# Editing a nanobody against a secreted protein from Thalassomonas

The target was a secreted protein from Thalassomonas, possibly a single domain of it: MSYSPVASALIALLACQDSAILQIAKASTPEKKAYFQRQEAKIMCCFLDLLNELSEEGQQQILKVVKVEI

The starting nanobody, numbered sequentially along its chain, was: QVQLVESGGGLVQPGGSLRLSCAASGFTISRYRMSWVRQAPGEGFEWVSSIFPDGFTMDGDSAKGRFTTSRDDAKNTLYLQMSNLQPEDTGVYYCATAINYDDQRYAASWGQGTQVTVSS

Predicted starting complex, target first:
């Protein structure tokens, strides 16, 4: 089965998570840092909500981690 | 190689306490956001809590007031102290990280989980 719209959204949320993490590292004030930490947590919640829409097979496909051995 | 191994789960009575551990290898946990996530039988995944590199923690609704997330950087281990456990807390508890390798910016890593069962 190719990617569904839900699976495509999950992959996009991972990219949003990376962006939030970068903004946390770049934050110039404690207030901006806390704001992006809260956004990262919301992205995690959204990711799990959408993941829960998939079948067990789809969930396993998304949760598999591709690891590069060095 | 990144690896997360959860432990400390078990059977407890309602009102009881447990401390879960997540031993990490292949990376330094203090450099990444770490999270606890759980899944009850027949239900979806639920975010429990996160801890950030600076030590700031955020708790999901189910964890507020009862669970404390911490880490021991010398042991490279994440902890979840759970108190006043109820049957609704039964499930498999996973630790997760948002690791960015140079070539795998979108990868997420989860452990295999540890079972928590709250029953009389």
């Amino acid at each position: 089965m190719s990617y569904s719209p839900v699976a495509s959204a999950l992959i996009a949320l991972l990219a949003c998570q990376d962006s939030a993490i970068l903004q946390i590292a770049k934050a110039s004030t404690p207030e901006k840092k806390a704001y992006f930490q809260r956004q990262e947590a919301k992205i995690m919640c959204c990711f799990l909500d959408l993941l829960n829409e998939l079948s067990e097979e789809g969930q396993q496909q998304i949760l598999k981690v591709v690891k590069v051995e060095i | 190689q990144v690896q997360l191994v959860e432990s400390g789960g078990g059977l407890v009575q309602p009102g009881g306490s447990l401390r879960l551990s997540c031993a990490a290898s292949g990376f330094t946990i203090s450099r990444y956001r770490m999270s606890w996530v759980r899944q009850a039988p027949g239900e979806g995944f639920e975010w429990v809590s996160s801890i950030f590199p600076d030590g700031f923690t955020m708790d999901g609704d189910s964890a507020k007031g009862r669970f404390t997330t911490s880490r021991d950087d010398a042991k490279n281990t994440l902890y979840l102290q759970m108190s006043n456990l109820q049957p609704e807390d039964t499930g498999v508890y996973y630790c997760a990280t948002a690791i960015n390798y140079d070539d795998q910016r979108y990868a997420a890593s989860w452990g295999q989980g540890t079972q928590v069962t709250v029953s009389s």

Every structure and binding outcome described here was predicted by computation rather than measured.

## Trial 1: p.Ser35Lys

The edit p.Ser35Lys likely disfavored complex formation strongly. Binder Ser35, in CDR1, had only grazed target Met44, and the lysine variant could not be placed reliably. A long, charged side chain probably suited this nonpolar spot poorly.

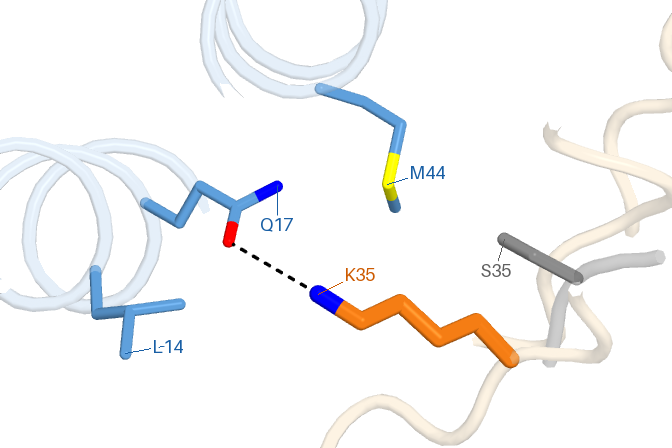
The site of p.Ser35Lys, with the old side chain gray, the new one orange, and target Leu14, Gln17 and Met44 blue. Only one of the repeated predictions is pictured each time, with dashes for its possible hydrogen bonds; the text counts only contacts that most of the models share.

## Trial 2: p.Phe52Tyr

For p.Phe52Tyr, the model expected binding to rise, and the edit was kept. Binder Phe52, in CDR2, had rested against target Ile24, Gln37 and Glu40. Tyrosine preserved that packing and added hydrogen bonds to Glu40 and the Gln37 backbone, suggesting that its hydroxyl suited these polar neighbors.

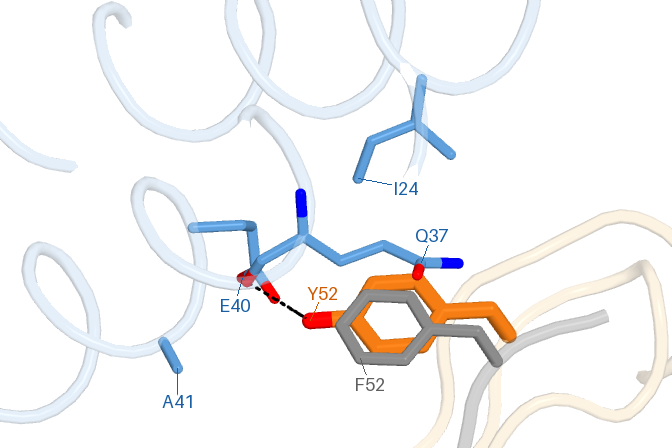
The site of p.Phe52Tyr, with target Ile24, Gln37, Glu40 and Ala41.

## Trial 3: p.Tyr52Ser and p.Tyr106Leu

Under p.Tyr52Ser and p.Tyr106Leu, the predicted affinity moved sharply downward. The pair removed both the binder's Tyr52 ring and its CDR3 Tyr106 ring, which had lain against target Val68. No dependable pose emerged, and the effects could not be separated.

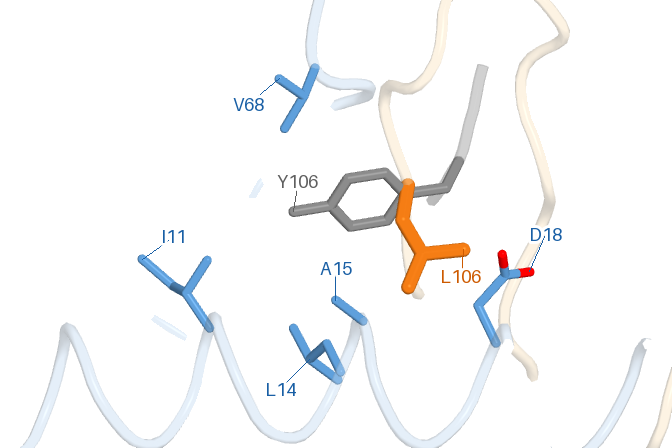
The edit p.Tyr106Leu overlaid on the earlier pose, with target Leu14, Asp18 and Val68.

## Trial 4: p.Tyr52Leu and p.Phe56Tyr

Together, p.Tyr52Leu and p.Phe56Tyr likely disfavored complex formation. Binder Leu52 gave up the tyrosine's contacts and, along with Pro53, met target Ile21. Binder Tyr56 added a hydrogen bond to target Gln37, while binder Met58 lost target Arg38. The gains apparently did not repay the losses.

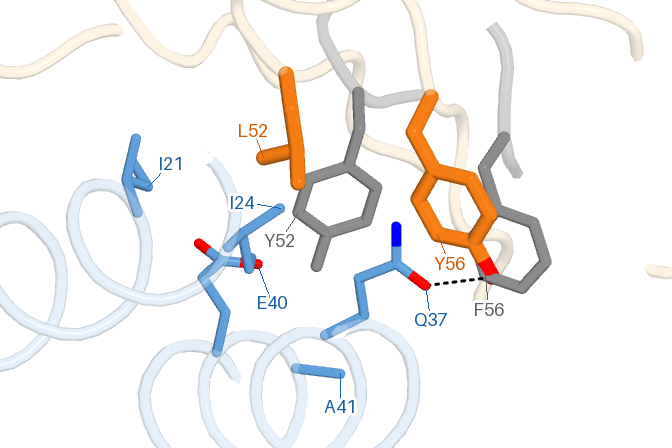
The sites of p.Tyr52Leu and p.Phe56Tyr, with target Ile21, Ile24, Gln37 and Glu40.

## Trial 5: p.Asn100Leu

For p.Asn100Leu, the model expected binding to hold about level. This binder CDR3 position traded a hydrogen bond to target Asp18 for packing against Asp18, Ile21 and Leu22. The exchange seemed roughly even, and asparagine stayed.

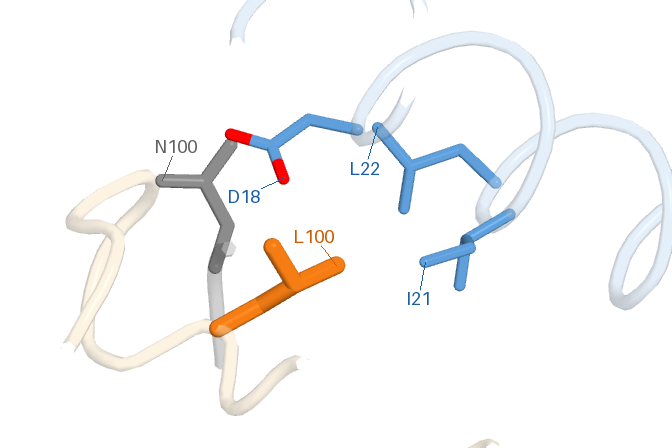
The site of p.Asn100Leu, with target Asp18, Ile21 and Leu22.

## Trial 6: p.Arg33Gly and p.Tyr101Asp

Under p.Arg33Gly and p.Tyr101Asp, the computed affinity moved downward. Binder Arg33 had formed a salt bridge with target Glu40 and a hydrogen bond with Gln17, whereas glycine merely brushed target Ile21. Binder position 101 made little contact in either form, so losing the arginine was the more plausible cause, though it was not isolated.

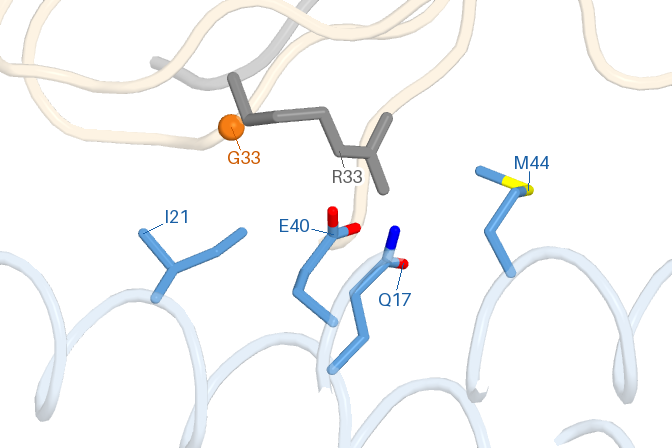
The site of p.Arg33Gly, with target Gln17, Ile21 and Glu40.

## Trial 7: p.Ser35Asp

The edit p.Ser35Asp likely disfavored complex formation by a wide margin. With aspartate replacing the binder's serine near target Met44, no convincing complex was found. Both charges had now fared badly, suggesting that this site preferred something small and neutral.

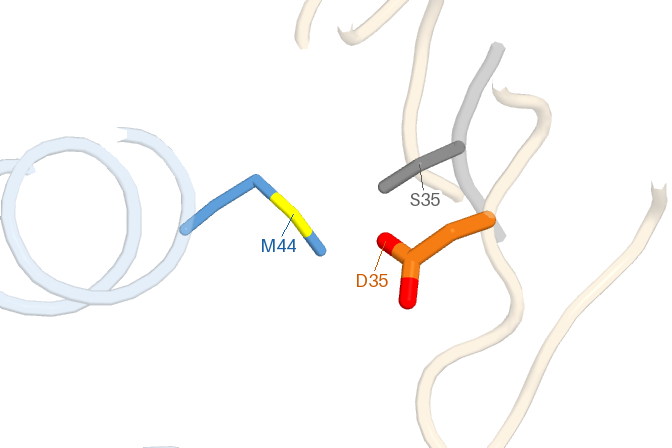
The site of p.Ser35Asp, with target Met44.

## Trial 8: p.Arg33Gly and p.Asn100Leu

For p.Arg33Gly with p.Asn100Leu, the model expected binding to fall steeply, and the binder's placement became uncertain. Because p.Asn100Leu alone had changed little, this pointed to binder Arg33 and probably its salt bridge with target Glu40.

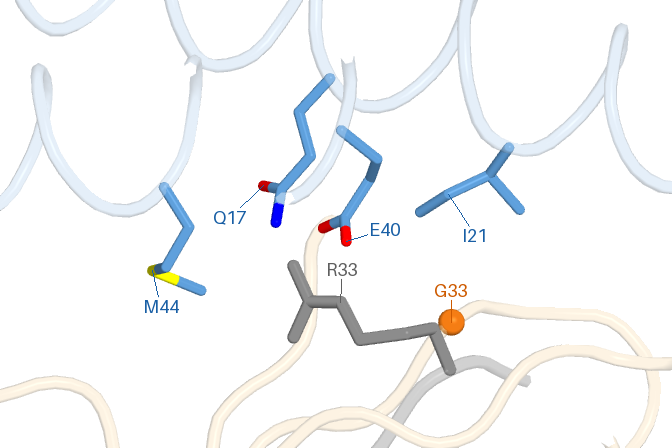
The site of p.Arg33Gly, with target Gln17, Glu40 and Met44.

## Trial 9: p.Arg105Lys

Under p.Arg105Lys, the predicted affinity hardly moved, and the edit was not kept. Binder Arg105 had no lasting target contact, and lysine only skimmed target Glu69 in a shifted pose. Exchanging positive side chains at this peripheral position seemed to matter little.

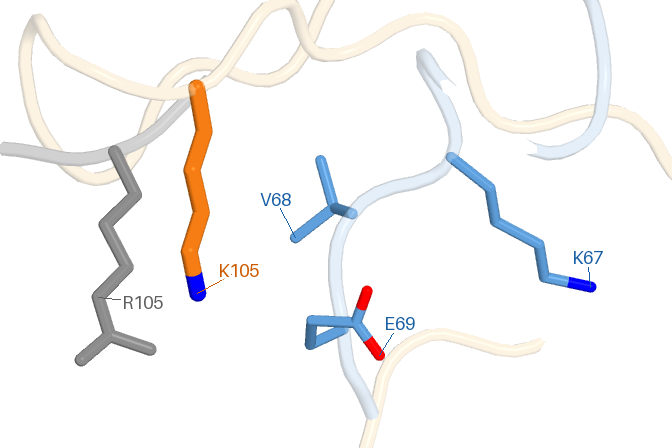
The site of p.Arg105Lys, with target Lys67, Val68 and Glu69.

## Trial 10: p.Tyr52Val

The edit p.Tyr52Val likely disfavored complex formation severely, leaving no trustworthy pose. Short, branched valine presumably could not span target Ile24, Gln37 and Glu40 as binder Tyr52 had, and its side chain offered no hydrogen bonds.

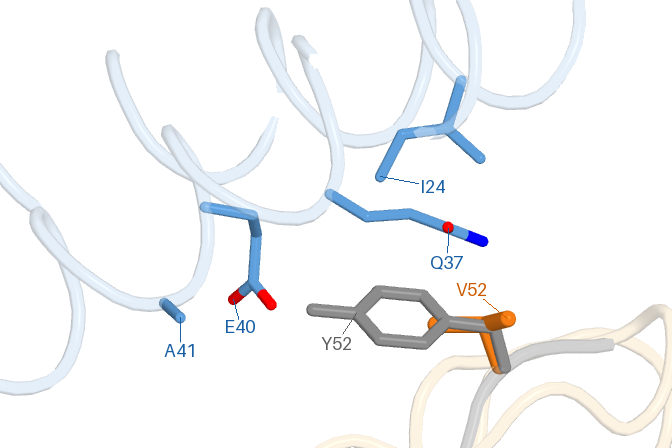
The edit p.Tyr52Val overlaid on the earlier pose, with target Ile24, Gln37 and Glu40.

## Trial 11: p.Phe56Thr

For p.Phe56Thr, the model expected binding to rise, and the edit joined p.Phe52Tyr in the best design so far. Binder Thr56 lay against target Gln37, as phenylalanine had. The pose shifted, and binder Met58 lost target Ala41. These contacts did not explain the gain.

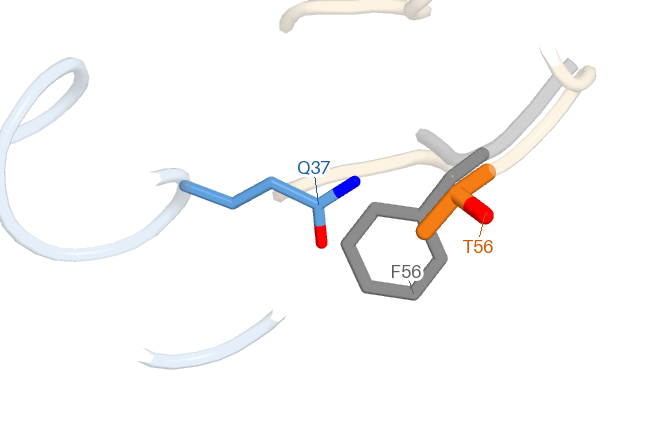
The site of p.Phe56Thr, with target Gln37.

## Trial 12: p.Tyr52Thr

Under p.Tyr52Thr, the modelled affinity moved far downward. Binder Tyr52 had still contacted target Ile24 and Gln37 and hydrogen-bonded to Glu40, but the threonine variant had no reliable placement. A hydroxyl without the ring's reach was apparently insufficient.

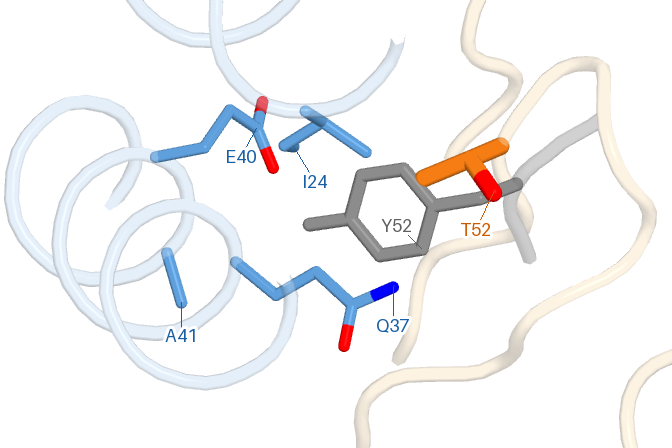
The site of p.Tyr52Thr, with target Ile24, Gln37 and Glu40.

## Trial 13: p.Tyr106Trp and p.Ala108Ser

Together, p.Tyr106Trp and p.Ala108Ser likely left complex formation about unaffected, and the pair was set aside. As the pose shifted, binder position 106 exchanged glancing contacts with target Val66, Lys67 and Val68 for packing against Leu14. Binder position 108 lost its packing and backbone hydrogen bond with target Val66, perhaps cancelling any gain.

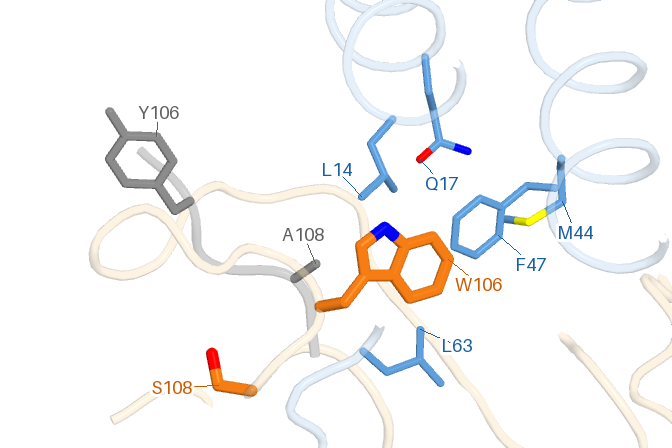
The edits p.Tyr106Trp and p.Ala108Ser, with the old binder overlaid on the new pose beside target Leu14, Met44 and Leu63.

## Trial 14: p.Met58Leu and p.Ala108Ser

For p.Met58Leu with p.Ala108Ser, the model expected binding to rise, and both were carried forward. Binder Leu58 sat against target Gln37 and Arg38, as methionine had. Binder Ser108 kept the backbone hydrogen bond to target Val66 without alanine's packing. The contacts offered no clear reason, and neither edit could be credited alone.

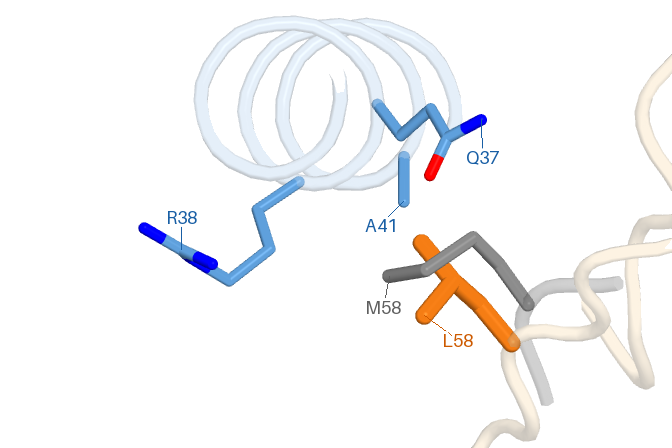
The site of p.Met58Leu, with target Gln37, Arg38 and Ala41.

## Trial 15: p.Tyr52Ala

Under p.Tyr52Ala, the predicted affinity dropped sharply, and no credible pose remained. A methyl group presumably could not replace the packing and hydrogen bonding of binder Tyr52 around target Gln37 and Glu40.

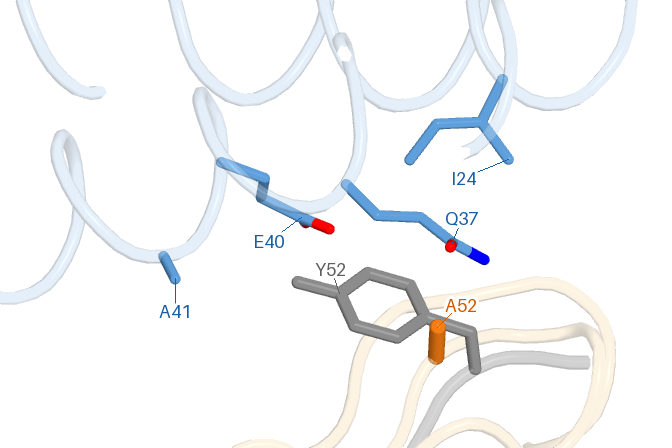
The site of p.Tyr52Ala, with target Ile24, Gln37 and Glu40.

## Trial 16: p.Ala98Arg and p.Tyr106Trp

Together, p.Ala98Arg and p.Tyr106Trp likely favored complex formation, and both entered the best design so far. Binder Ala98 had scarcely reached target Ile21, whereas arginine lay against target Leu14 and formed a salt bridge with Asp18. Binder position 106, previously without a stable partner, now covered target Asp18, Ile21 and Leu22.

Binder Asp103 also gained target Leu22, although binder Arg33 lost its hydrogen bond to target Gln17. A positive charge and a broad ring plausibly complemented this acidic yet hydrophobic helix face, but the credit belonged to the pair.

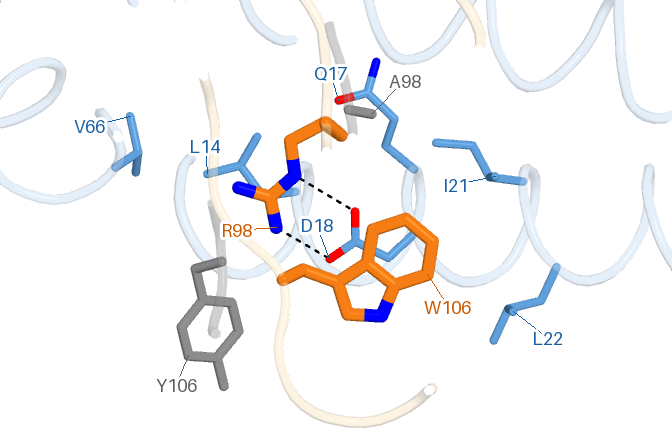
The edits p.Ala98Arg and p.Tyr106Trp, with the old binder overlaid on the new pose beside target Leu14, Asp18, Ile21 and Leu22.

## Trial 17: p.Leu58Glu and p.Ser108Gly

For p.Leu58Glu with p.Ser108Gly, the model expected binding to fall. Binder Glu58 exchanged target Gln37 for Ala41 and touched Arg38 without forming a salt bridge. Binder Gly108 retained the backbone bond to target Val66 but lost the packing that serine had by then acquired. Either a partly buried charge or a looser loop might have been responsible.

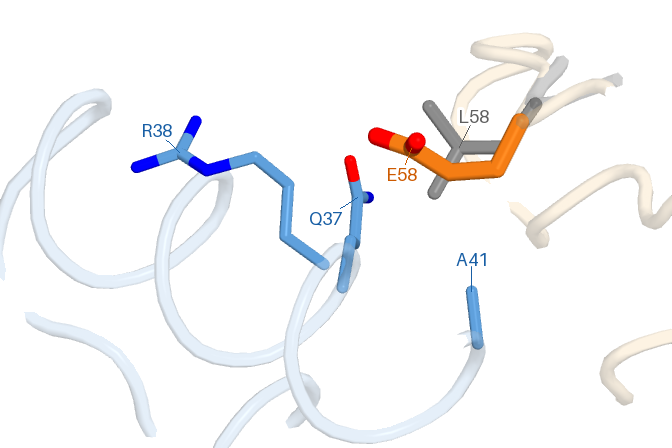
The site of p.Leu58Glu, with target Gln37, Arg38 and Ala41.

## Trial 18: p.Ser35Asp and p.Arg98Lys

Under p.Ser35Asp and p.Arg98Lys, the computed affinity moved steeply downward. Binder Asp35 pressed against target Met44. Binder Lys98 kept the salt bridge to target Asp18 and replaced packing on Leu14 with a hydrogen bond to its backbone. Binder Asp103 and Trp106 lost target Leu22, and binder Asp54 lost its hydrogen bond to target Gln37. Its earlier result alone made p.Ser35Asp the likelier cause, without clearing the lysine.

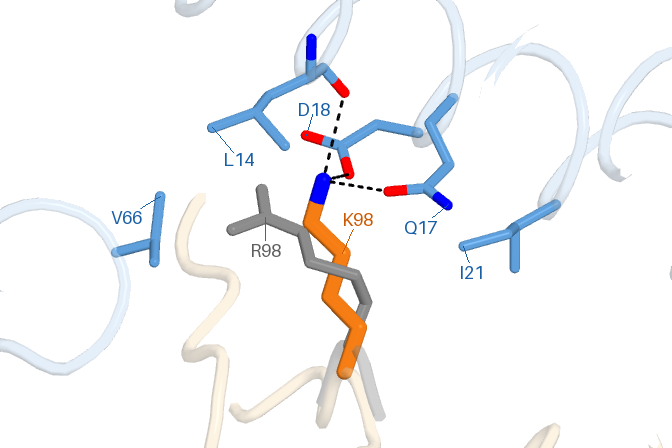
The site of p.Arg98Lys, with target Leu14, Gln17 and Asp18.

## Trial 19: p.Tyr101Ile and p.Ser108Pro

Together, p.Tyr101Ile and p.Ser108Pro likely disfavored complex formation. Binder position 101 lost only a faint contact with target Ile70, but position 108 lost its packing and backbone bond with target Val66. Binder Trp106 also left target Asp18 and Ile21, and binder Asp103 left target Leu22. Proline, being rigid and lacking an amide hydrogen, may have distorted CDR3.

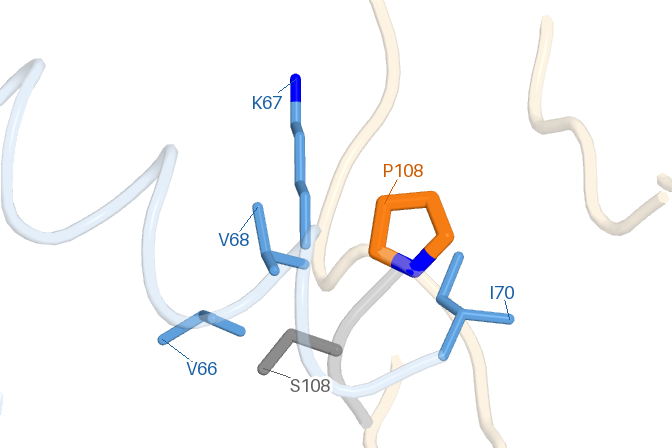
The site of p.Ser108Pro, with target Val66, Lys67, Val68 and Ile70.

## The final design and the target's preferences

The best design overall carried p.Phe52Tyr, p.Phe56Thr, p.Met58Leu, p.Ala98Arg, p.Tyr106Trp and p.Ala108Ser. It was predicted to bind far better than the starting nanobody, with a confidently modelled interface.

Its sequence was: QVQLVESGGGLVQPGGSLRLSCAASGFTISRYRMSWVRQAPGEGFEWVSSIYPDGTTLDGDSAKGRFTTSRDDAKNTLYLQMSNLQPEDTGVYYCATRINYDDQRWASSWGQGTQVTVSS

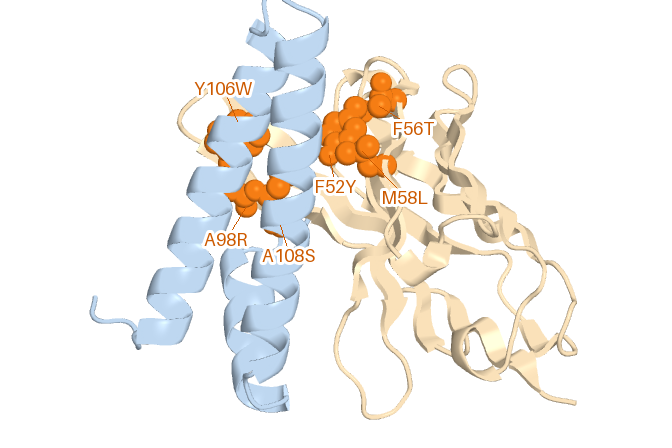
The whole final complex, with the target pale blue, the binder pale orange, and side chains that differ from the start as orange spheres.

The predictions favored a binder that met target Glu40 with a positive Arg33 and an aromatic, hydrogen-bonding Tyr52. Near target Gln37, they favored threonine at binder position 56 and leucine at 58, the latter introduced alongside Ser108. In CDR3, they favored Arg98 and Trp106 together against the target's Leu14 to Leu22 helix face, and a residue at binder position 108 able to keep the backbone bond to target Val66.

The binder's hydrophobic framework residues Val37, Phe45, Trp47 and Trp110 covered a target surface including Met44, Leu48 and Leu63, while binder Asp54 paired with target Lys33, though none was tested by editing. The predictions disfavored charge at binder position 35, nonaromatic residues at 52 and glycine at 33, as well as the paired edits that placed glutamate at 58 and glycine at 108, or isoleucine at 101 and proline at 108.